Substitutions in a nanobody designed against UPF0235 protein F2840_16530

The target is UPF0235 protein F2840_16530 from Actinomycetota.

Target sequence: MRVVIRVKPGASRSAVGGSHGDPPALVVAVHAQPVDGKANEAVVITLADALGLKARHISVVGGHTSRTKHVEIDSPDVGDAVLTARISALMAPRQPARKPPAIPD

Starting nanobody sequence: EVQLVESGGGLVQPGGSLTLSCAASGFLASNDALAWYRQAPGKKRELVAFILSNGNTYYMDSVKGRFTISRDNAKNSVYLQMNSLRAEDTAVYYCAALHMDTLSESWGQGTLVTVSS

Predicted complex (target, then binder):
Amino acid sequence: MRVVIRVKPGASRSAVGGSHGDPPALVVAVHAQPVDGKANEAVVITLADALGLKARHISVVGGHTSRTKHVEIDSPDVGDAVLTARISALMAPRQPARKPPAIPD
Amino acid sequence: EVQLVESGGGLVQPGGSLTLSCAASGFLASNDALAWYRQAPGKKRELVAFILSNGNTYYMDSVKGRFTISRDNAKNSVYLQMNSLRAEDTAVYYCAALHMDTLSESWGQGTLVTVSS
Repeated sequence: MRVVIRVKPGASRSAVGGSHGDPPALVVAVHAQPVDGKANEAVVITLADALGLKARHISVVGGHTSRTKHVEIDSPDVGDAVLTARISALMAPRQPARKPPAIPD
Repeated sequence: EVQLVESGGGLVQPGGSLTLSCAASGFLASNDALAWYRQAPGKKRELVAFILSNGNTYYMDSVKGRFTISRDNAKNSVYLQMNSLRAEDTAVYYCAALHMDTLSESWGQGTLVTVSS
């Protein structure tokens, strides 16, 4: 499946959550600047961890030097509807002090 | 594990309305989403709508404005209000739990909706 994301560069910590723009895009916060190849690698790793996927199943397929990136997710073990629901949950406005449950990968 | 039982399917004329219900029993995690899928004869099963635990919803484009998904967390139930029904809405409708923590789905047995003159 393809997903449009918005990169928040120069963040003090990596994080995934919230939305930006119209149509809304999932926000991915990373340390690196979006015009750096290391930023794309950090985006993939950060997004994979947040979705519970392996990084090899995620690739940047457009916007390589842009804050707006097009990502391909090709995970054989996870259905597109579950991923869409997970992404939609992450895009929601933040709830106070909600810690994600600790779950084995 | 969760068990999902759909009800409310039937025969309805074009322009009519139906409400589908789905009761979940067993374990449903507090962050799980609830969804409706449908499968028309000879076609792939498709996501119709989901509702997150926080109440946020998603609809496929062809049902947007006609269908409304809702949930009752106290009853562990999800509903699909279908208005302005069309022949192309004819399908078996499946309730599903989308398990956010394990990235997996649990499925009901389905309920048939037929929209015909």

All structures here are predicted, and the binding outcomes are computed from them rather than measured.

L98W, in the nanobody's CDR3, is predicted to impair binding relative to the starting design. The leucine rests against target V82, whereas the tryptophan variant cannot be placed reliably on the target. A large, rigid ring may fit poorly where the leucine sits. The starting design remains the current lead.

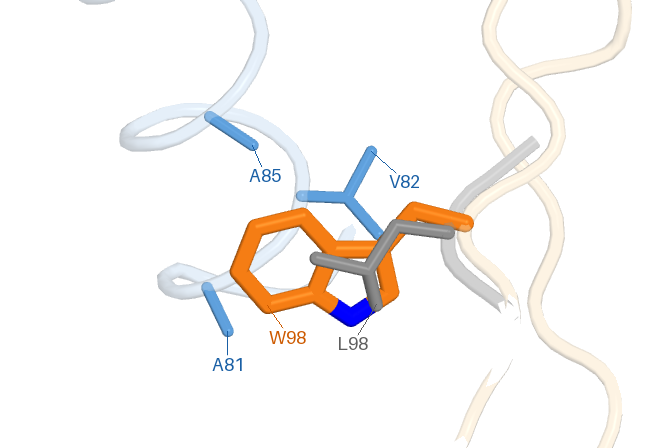
L98W laid onto the earlier design's pose, with the old side chain in gray, the new one in orange and target A81, V82 and A85 in blue. Each close-up shows one of several predicted models, with close polar atoms joined by dashes; the text counts only contacts that most of the models share.

Y58K, in CDR2, is predicted to improve binding. The tyrosine has no consistent contact with the target, while the lysine lies against target T84, plausibly using the hydrocarbon part of its long, flexible side chain. Elsewhere, binder M100 gains a contact with target A89, and binder Y37 loses its contact with target A81. This variant becomes the current lead, and K58 is carried forward.

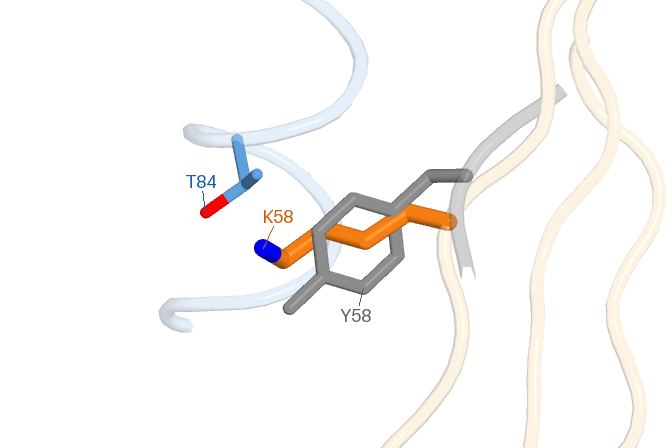
Y58K beside target T84.

The CDR3 substitution S104T leaves predicted binding about the same. Serine and threonine both carry a hydroxyl, and both only graze target V82. Binder L103 and E105 lose their contacts with that valine at no evident cost. The current lead keeps S104.

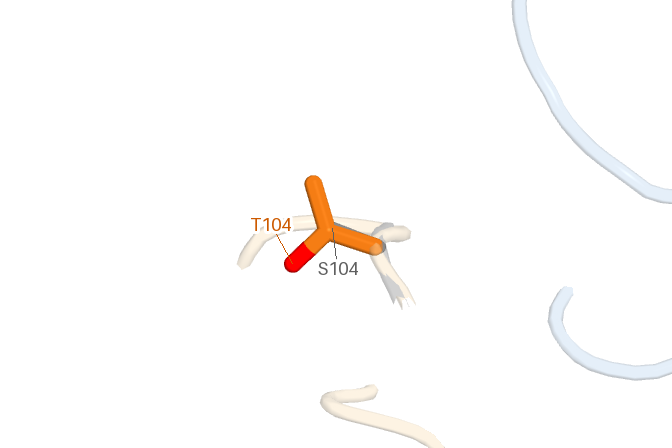
S104T with the old binder laid onto the new pose and no target residue near enough to draw.

F50N, in CDR2, is predicted to impair binding severely. The phenylalanine covers T84 and A85 on a target helix, and with asparagine no dependable binding pose emerges. A small polar amide probably cannot replace the ring's broad nonpolar face.

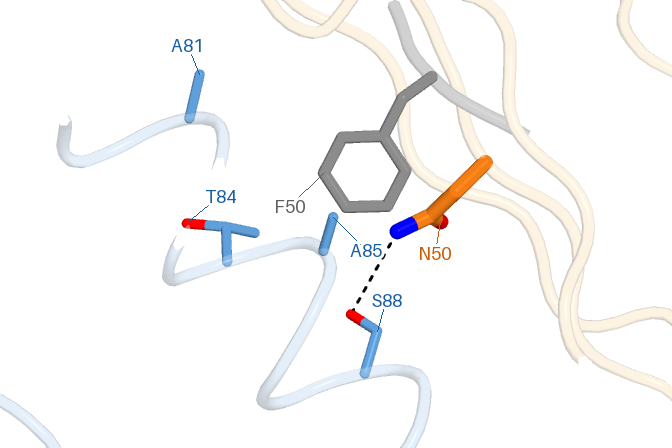
F50N with target A81, T84, A85 and S88.

Back in CDR3, S104V is predicted to impair binding greatly. The serine only brushes target V82, yet the valine variant has no well-defined position on the target, so the contacts do not explain the loss. Valine is close in shape to the tolerated threonine, which suggests that the hydroxyl matters, perhaps for the loop's conformation or its exposure to water.

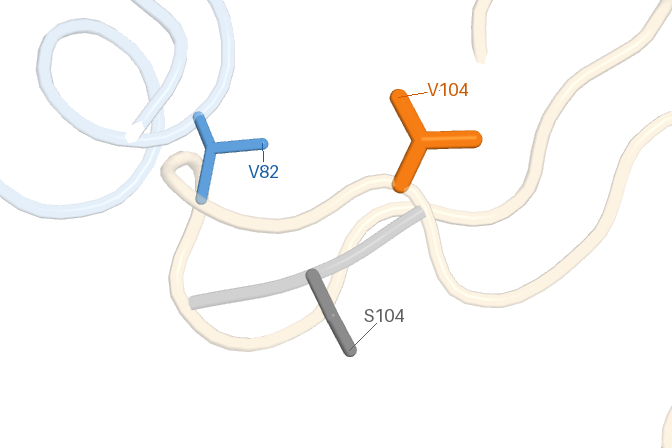
S104V laid onto the earlier design's pose, near target V82.

An aspartate at the same position, S104D, is predicted to impair binding. It skims target V82 just as serine does, while binder L103 gains a contact with target R86 and binder M100 loses target A89. Polarity alone appears insufficient here, and the results at this position fit a preference for a small, uncharged side chain with a hydroxyl.

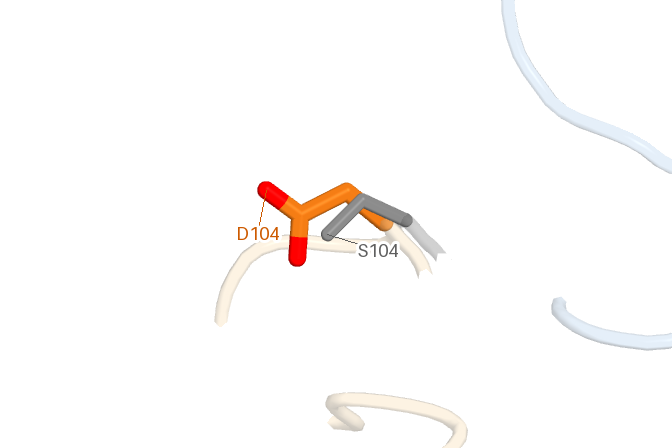
S104D, with no target residue close enough to be shown.

With F50V, the predicted impairment is large. The contacts of the phenylalanine with target T84 and A85 give way to a complex too uncertain to interpret. Valine is nonpolar but short, so hydrophobic character by itself does not seem to be enough at this CDR2 position.

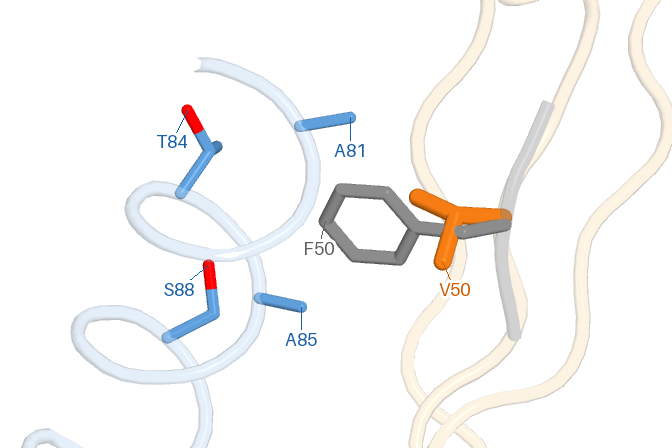
F50V laid onto the earlier design's pose, with target A81, T84, A85 and S88.

E105S, in CDR3, is predicted to impair binding. The glutamate leans on target V82, presumably through its methylene groups, and has no salt bridge to the target. The serine variant yields no trustworthy pose. Shorter reach is a possible cause, though S104T loses the same contact without penalty, so the glutamate may also support the loop.

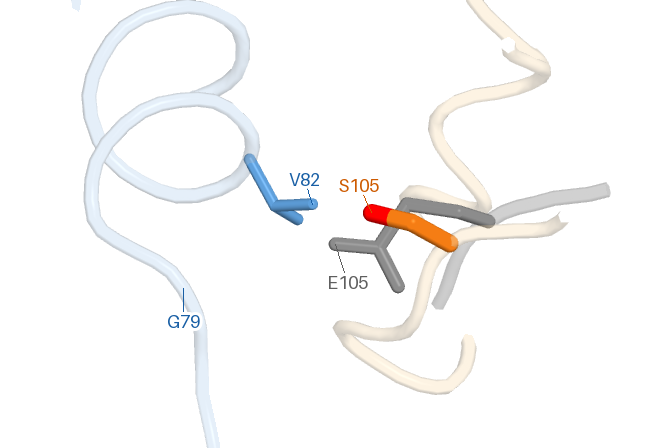
E105S with target G79 and V82.

D101Q makes no appreciable difference to predicted binding. This CDR3 aspartate forms a salt bridge with target R86, whereas the neutral glutamine has no lasting target contact. Binder L103 and E105 also come away from target V82. The salt bridge appears to contribute little, as is common for charge pairs exposed to water. The current lead retains D101.

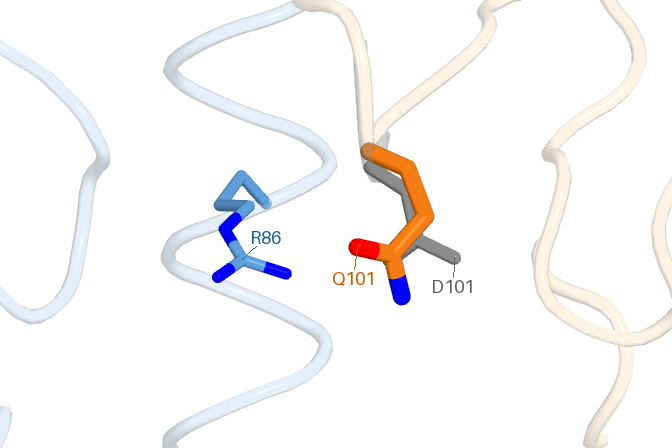
D101Q beside target R86.

Predicted binding is essentially unchanged by F27R in CDR1. Neither side chain engages the target consistently, which probably explains why a positive charge can replace an aromatic ring. The contacts of binder L103 and E105 with target V82 again drop out. The substitution is not carried forward.

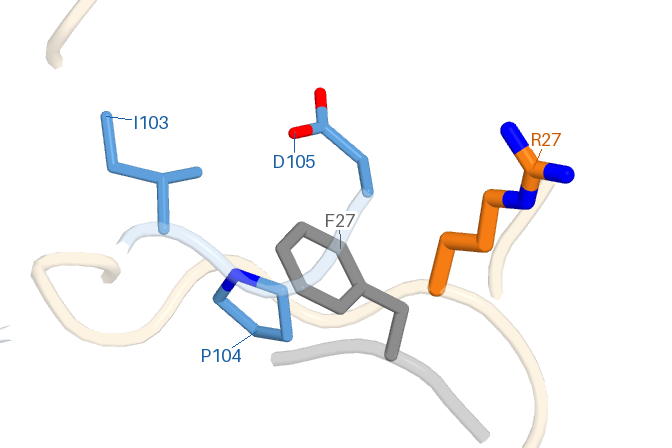
F27R with target I103, P104 and D105.

A33I, also in CDR1, is predicted to impair binding. The alanine scarcely reaches target A85, while the isoleucine presses against target A85 and A89, and the pose shifts. Binder Y37 now meets target A81, binder M100 meets target L90, and binder L103 makes a backbone hydrogen bond to target R86. In exchange, binder L52 loses target A85 and S88, and binder L98 loses target V82. The added bulk seems to displace contacts that are worth more than those it creates.

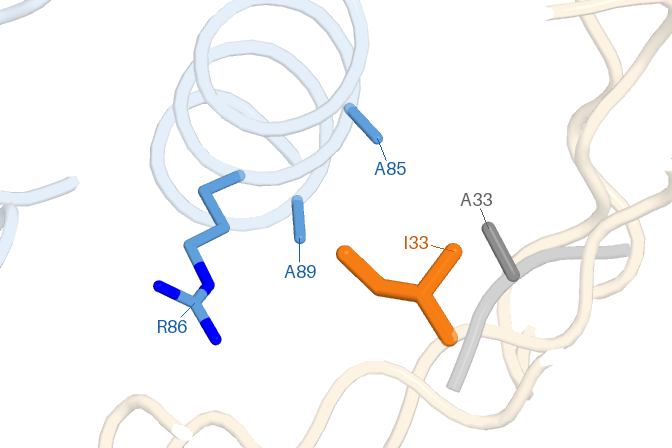
A33I with target A85, R86 and A89.

L98F is predicted to impair binding sharply. Leucine at this CDR3 position sits against target V82, but with phenylalanine the nanobody finds no convincing placement. Both aromatic replacements fare poorly, and the smaller fares worse, so the difficulty may lie more in a flat, rigid shape than in volume alone.

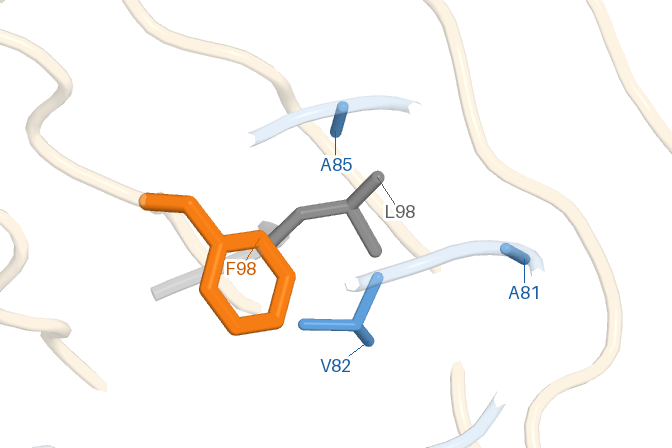
L98F with target A81, V82 and A85.

A large impairment of binding is predicted for E105N. The glutamate touches target V82, whereas the asparagine variant is modelled too uncertainly to assign contacts. Like serine, asparagine is both shorter than glutamate and uncharged, so these variants do not separate length from charge.

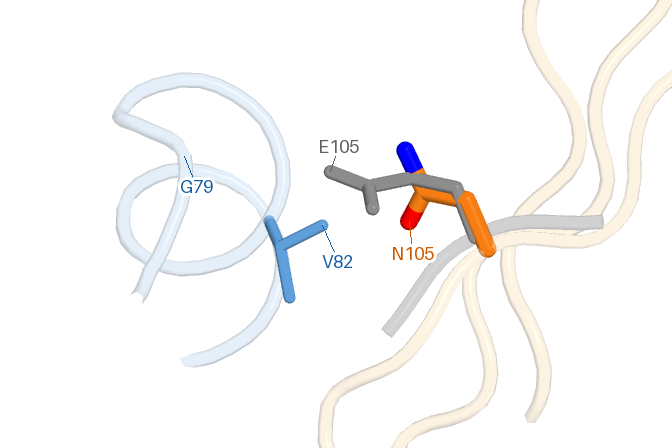
E105N laid onto the earlier design's pose, with target G79 and V82.

F50G is predicted to impair binding severely. Glycine removes the whole side chain that covers target T84 and A85, and no reliable pose remains. This fits a need for the ring, although the extra backbone flexibility of glycine could also contribute.

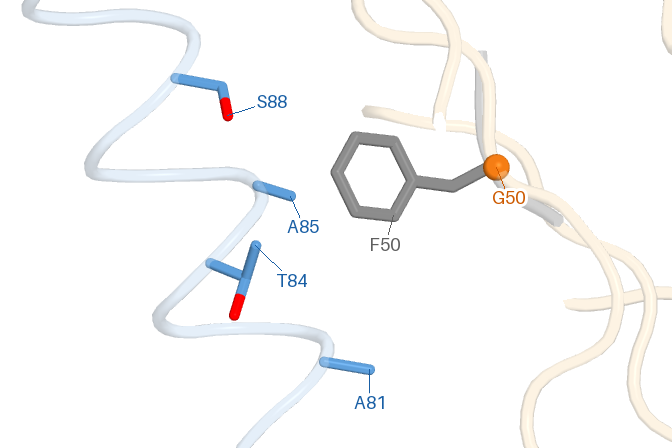
F50G laid onto the earlier design's pose, with target A81, T84, A85 and S88.

S30F, in CDR1, is predicted to be neutral for binding. Neither serine nor phenylalanine makes a persistent target contact, so the added nonpolar surface apparently finds no partner. The current lead keeps S30.

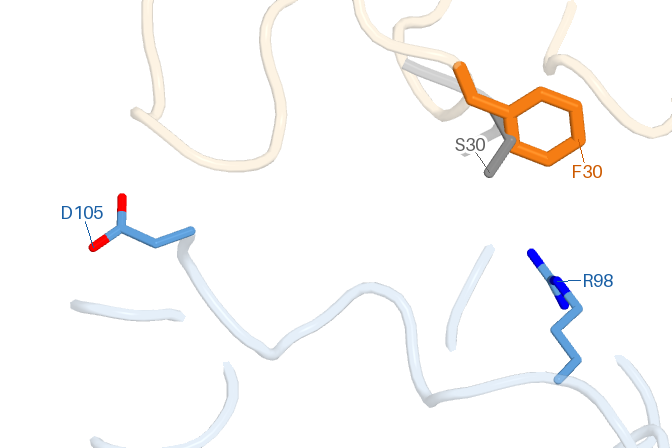
S30F with target R98 and D105.

F50Y is predicted to impair binding. Tyrosine preserves the contacts with target T84 and A85 and adds a hydrogen bond to target S88. Binder L103 gains target R86, but binder M100 loses target A89, and binder L103 and E105 lose target V82. Keeping the ring may be why the penalty is smaller than with asparagine, valine or glycine. The new hydrogen bond seems not to repay the cost of accommodating a hydroxyl.

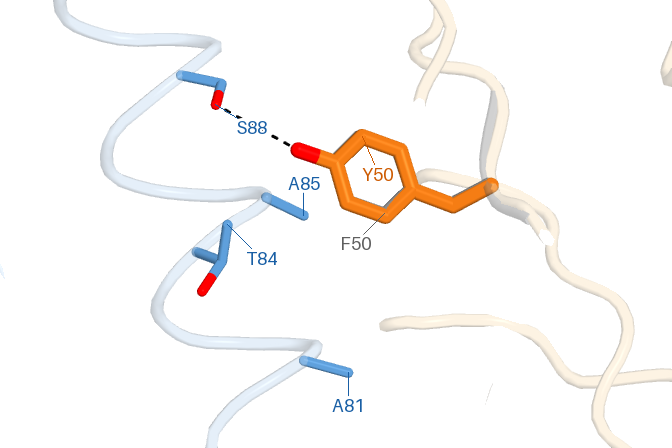
F50Y with the old binder laid onto the new pose, showing target A81, T84, A85 and S88.

For E105D, the prediction is a major impairment of binding. Glutamate reaches target V82, while the aspartate variant has no settled pose. Aspartate keeps the negative charge and is just one methylene shorter, so charge alone is not sufficient. Together with the serine and asparagine variants, this points to side-chain length.

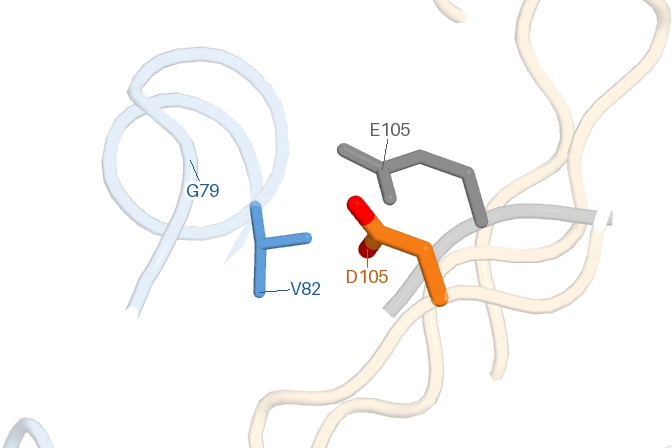
E105D with target G79 and V82.

M100L, in CDR3, is predicted to improve binding greatly. Methionine touches target A85, R86 and A89, and leucine keeps A85 and R86 while giving up A89. Binder Y37 regains target A81, and binder L103 trades target V82 for R86. The branched, less flexible leucine may fit the helix more snugly and lose less freedom on binding, though the contacts alone do not account for the size of the gain. This variant becomes the current lead, carrying both K58 and L100.

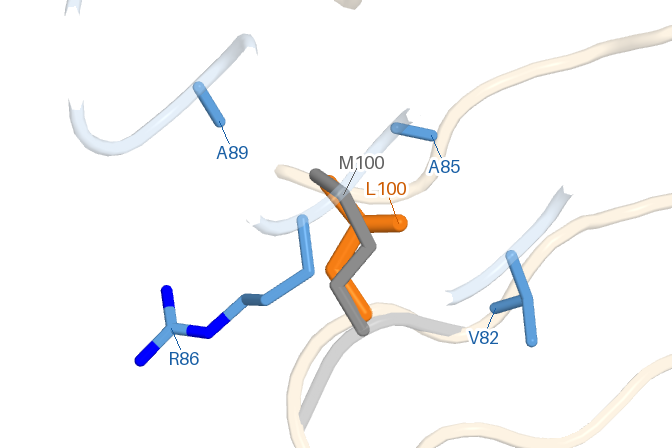
M100L with target V82, A85, R86 and A89.

Made on that lead, F50I is predicted to impair binding heavily. Isoleucine contacts target A81 instead of the T84 and A85 covered by phenylalanine, and binder L103 loses its contact with target L53. Even a sizeable aliphatic side chain appears unable to span the patch that the ring occupies. F50 is retained.

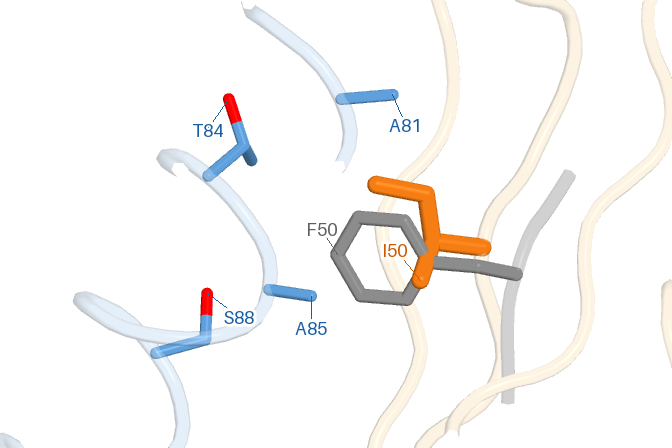
F50I with target A81, T84, A85 and S88.

The best design of the series combines Y58K and M100L. It is predicted to bind far better than the starting design, and its interface is modelled with moderate confidence.

Final nanobody sequence: EVQLVESGGGLVQPGGSLTLSCAASGFLASNDALAWYRQAPGKKRELVAFILSNGNTKYMDSVKGRFTISRDNAKNSVYLQMNSLRAEDTAVYYCAALHLDTLSESWGQGTLVTVSS

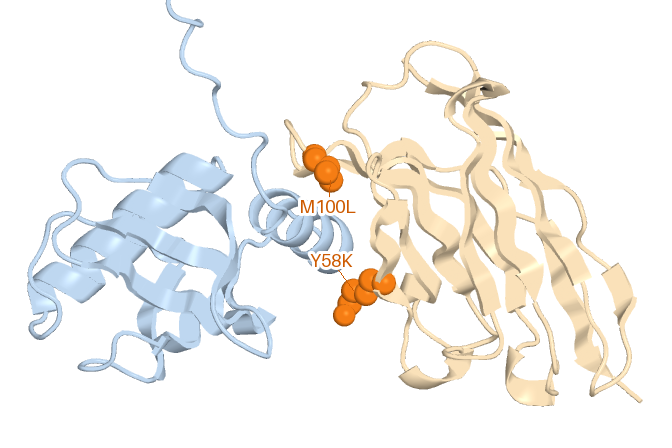
The whole final complex, with the target in pale blue, the binder in pale orange and the side chains from Y58K and M100L as orange spheres.

The predictions favor a binder that fits mostly nonpolar surfaces closely against the target's helical stretch from A81 to A89. In CDR2, they favor phenylalanine at position 50 over target T84 and A85, and lysine rather than tyrosine at 58 beside target T84. In CDR3, they favor leucine at 98 against target V82, leucine rather than methionine at 100 against target A85 and R86, and the full length of glutamate at 105 next to target V82. The rest of the interface comes from binder positions that are not varied: framework Y37 and L47 on target A81, L52 on target A85, S88 and A89, and L103 on target L53, V78 and R86.

At the margins, the predictions favor a small alanine at binder position 33 and serine or threonine at 104, and they are indifferent to the substitutions tried at 27, 30 and 101. They argue against removing the ring of binder F50 or adding a hydroxyl to it, placing an aromatic residue at 98, shortening 105, putting valine or aspartate at 104, and adding bulk at 33, even where such a change brings a new contact or hydrogen bond.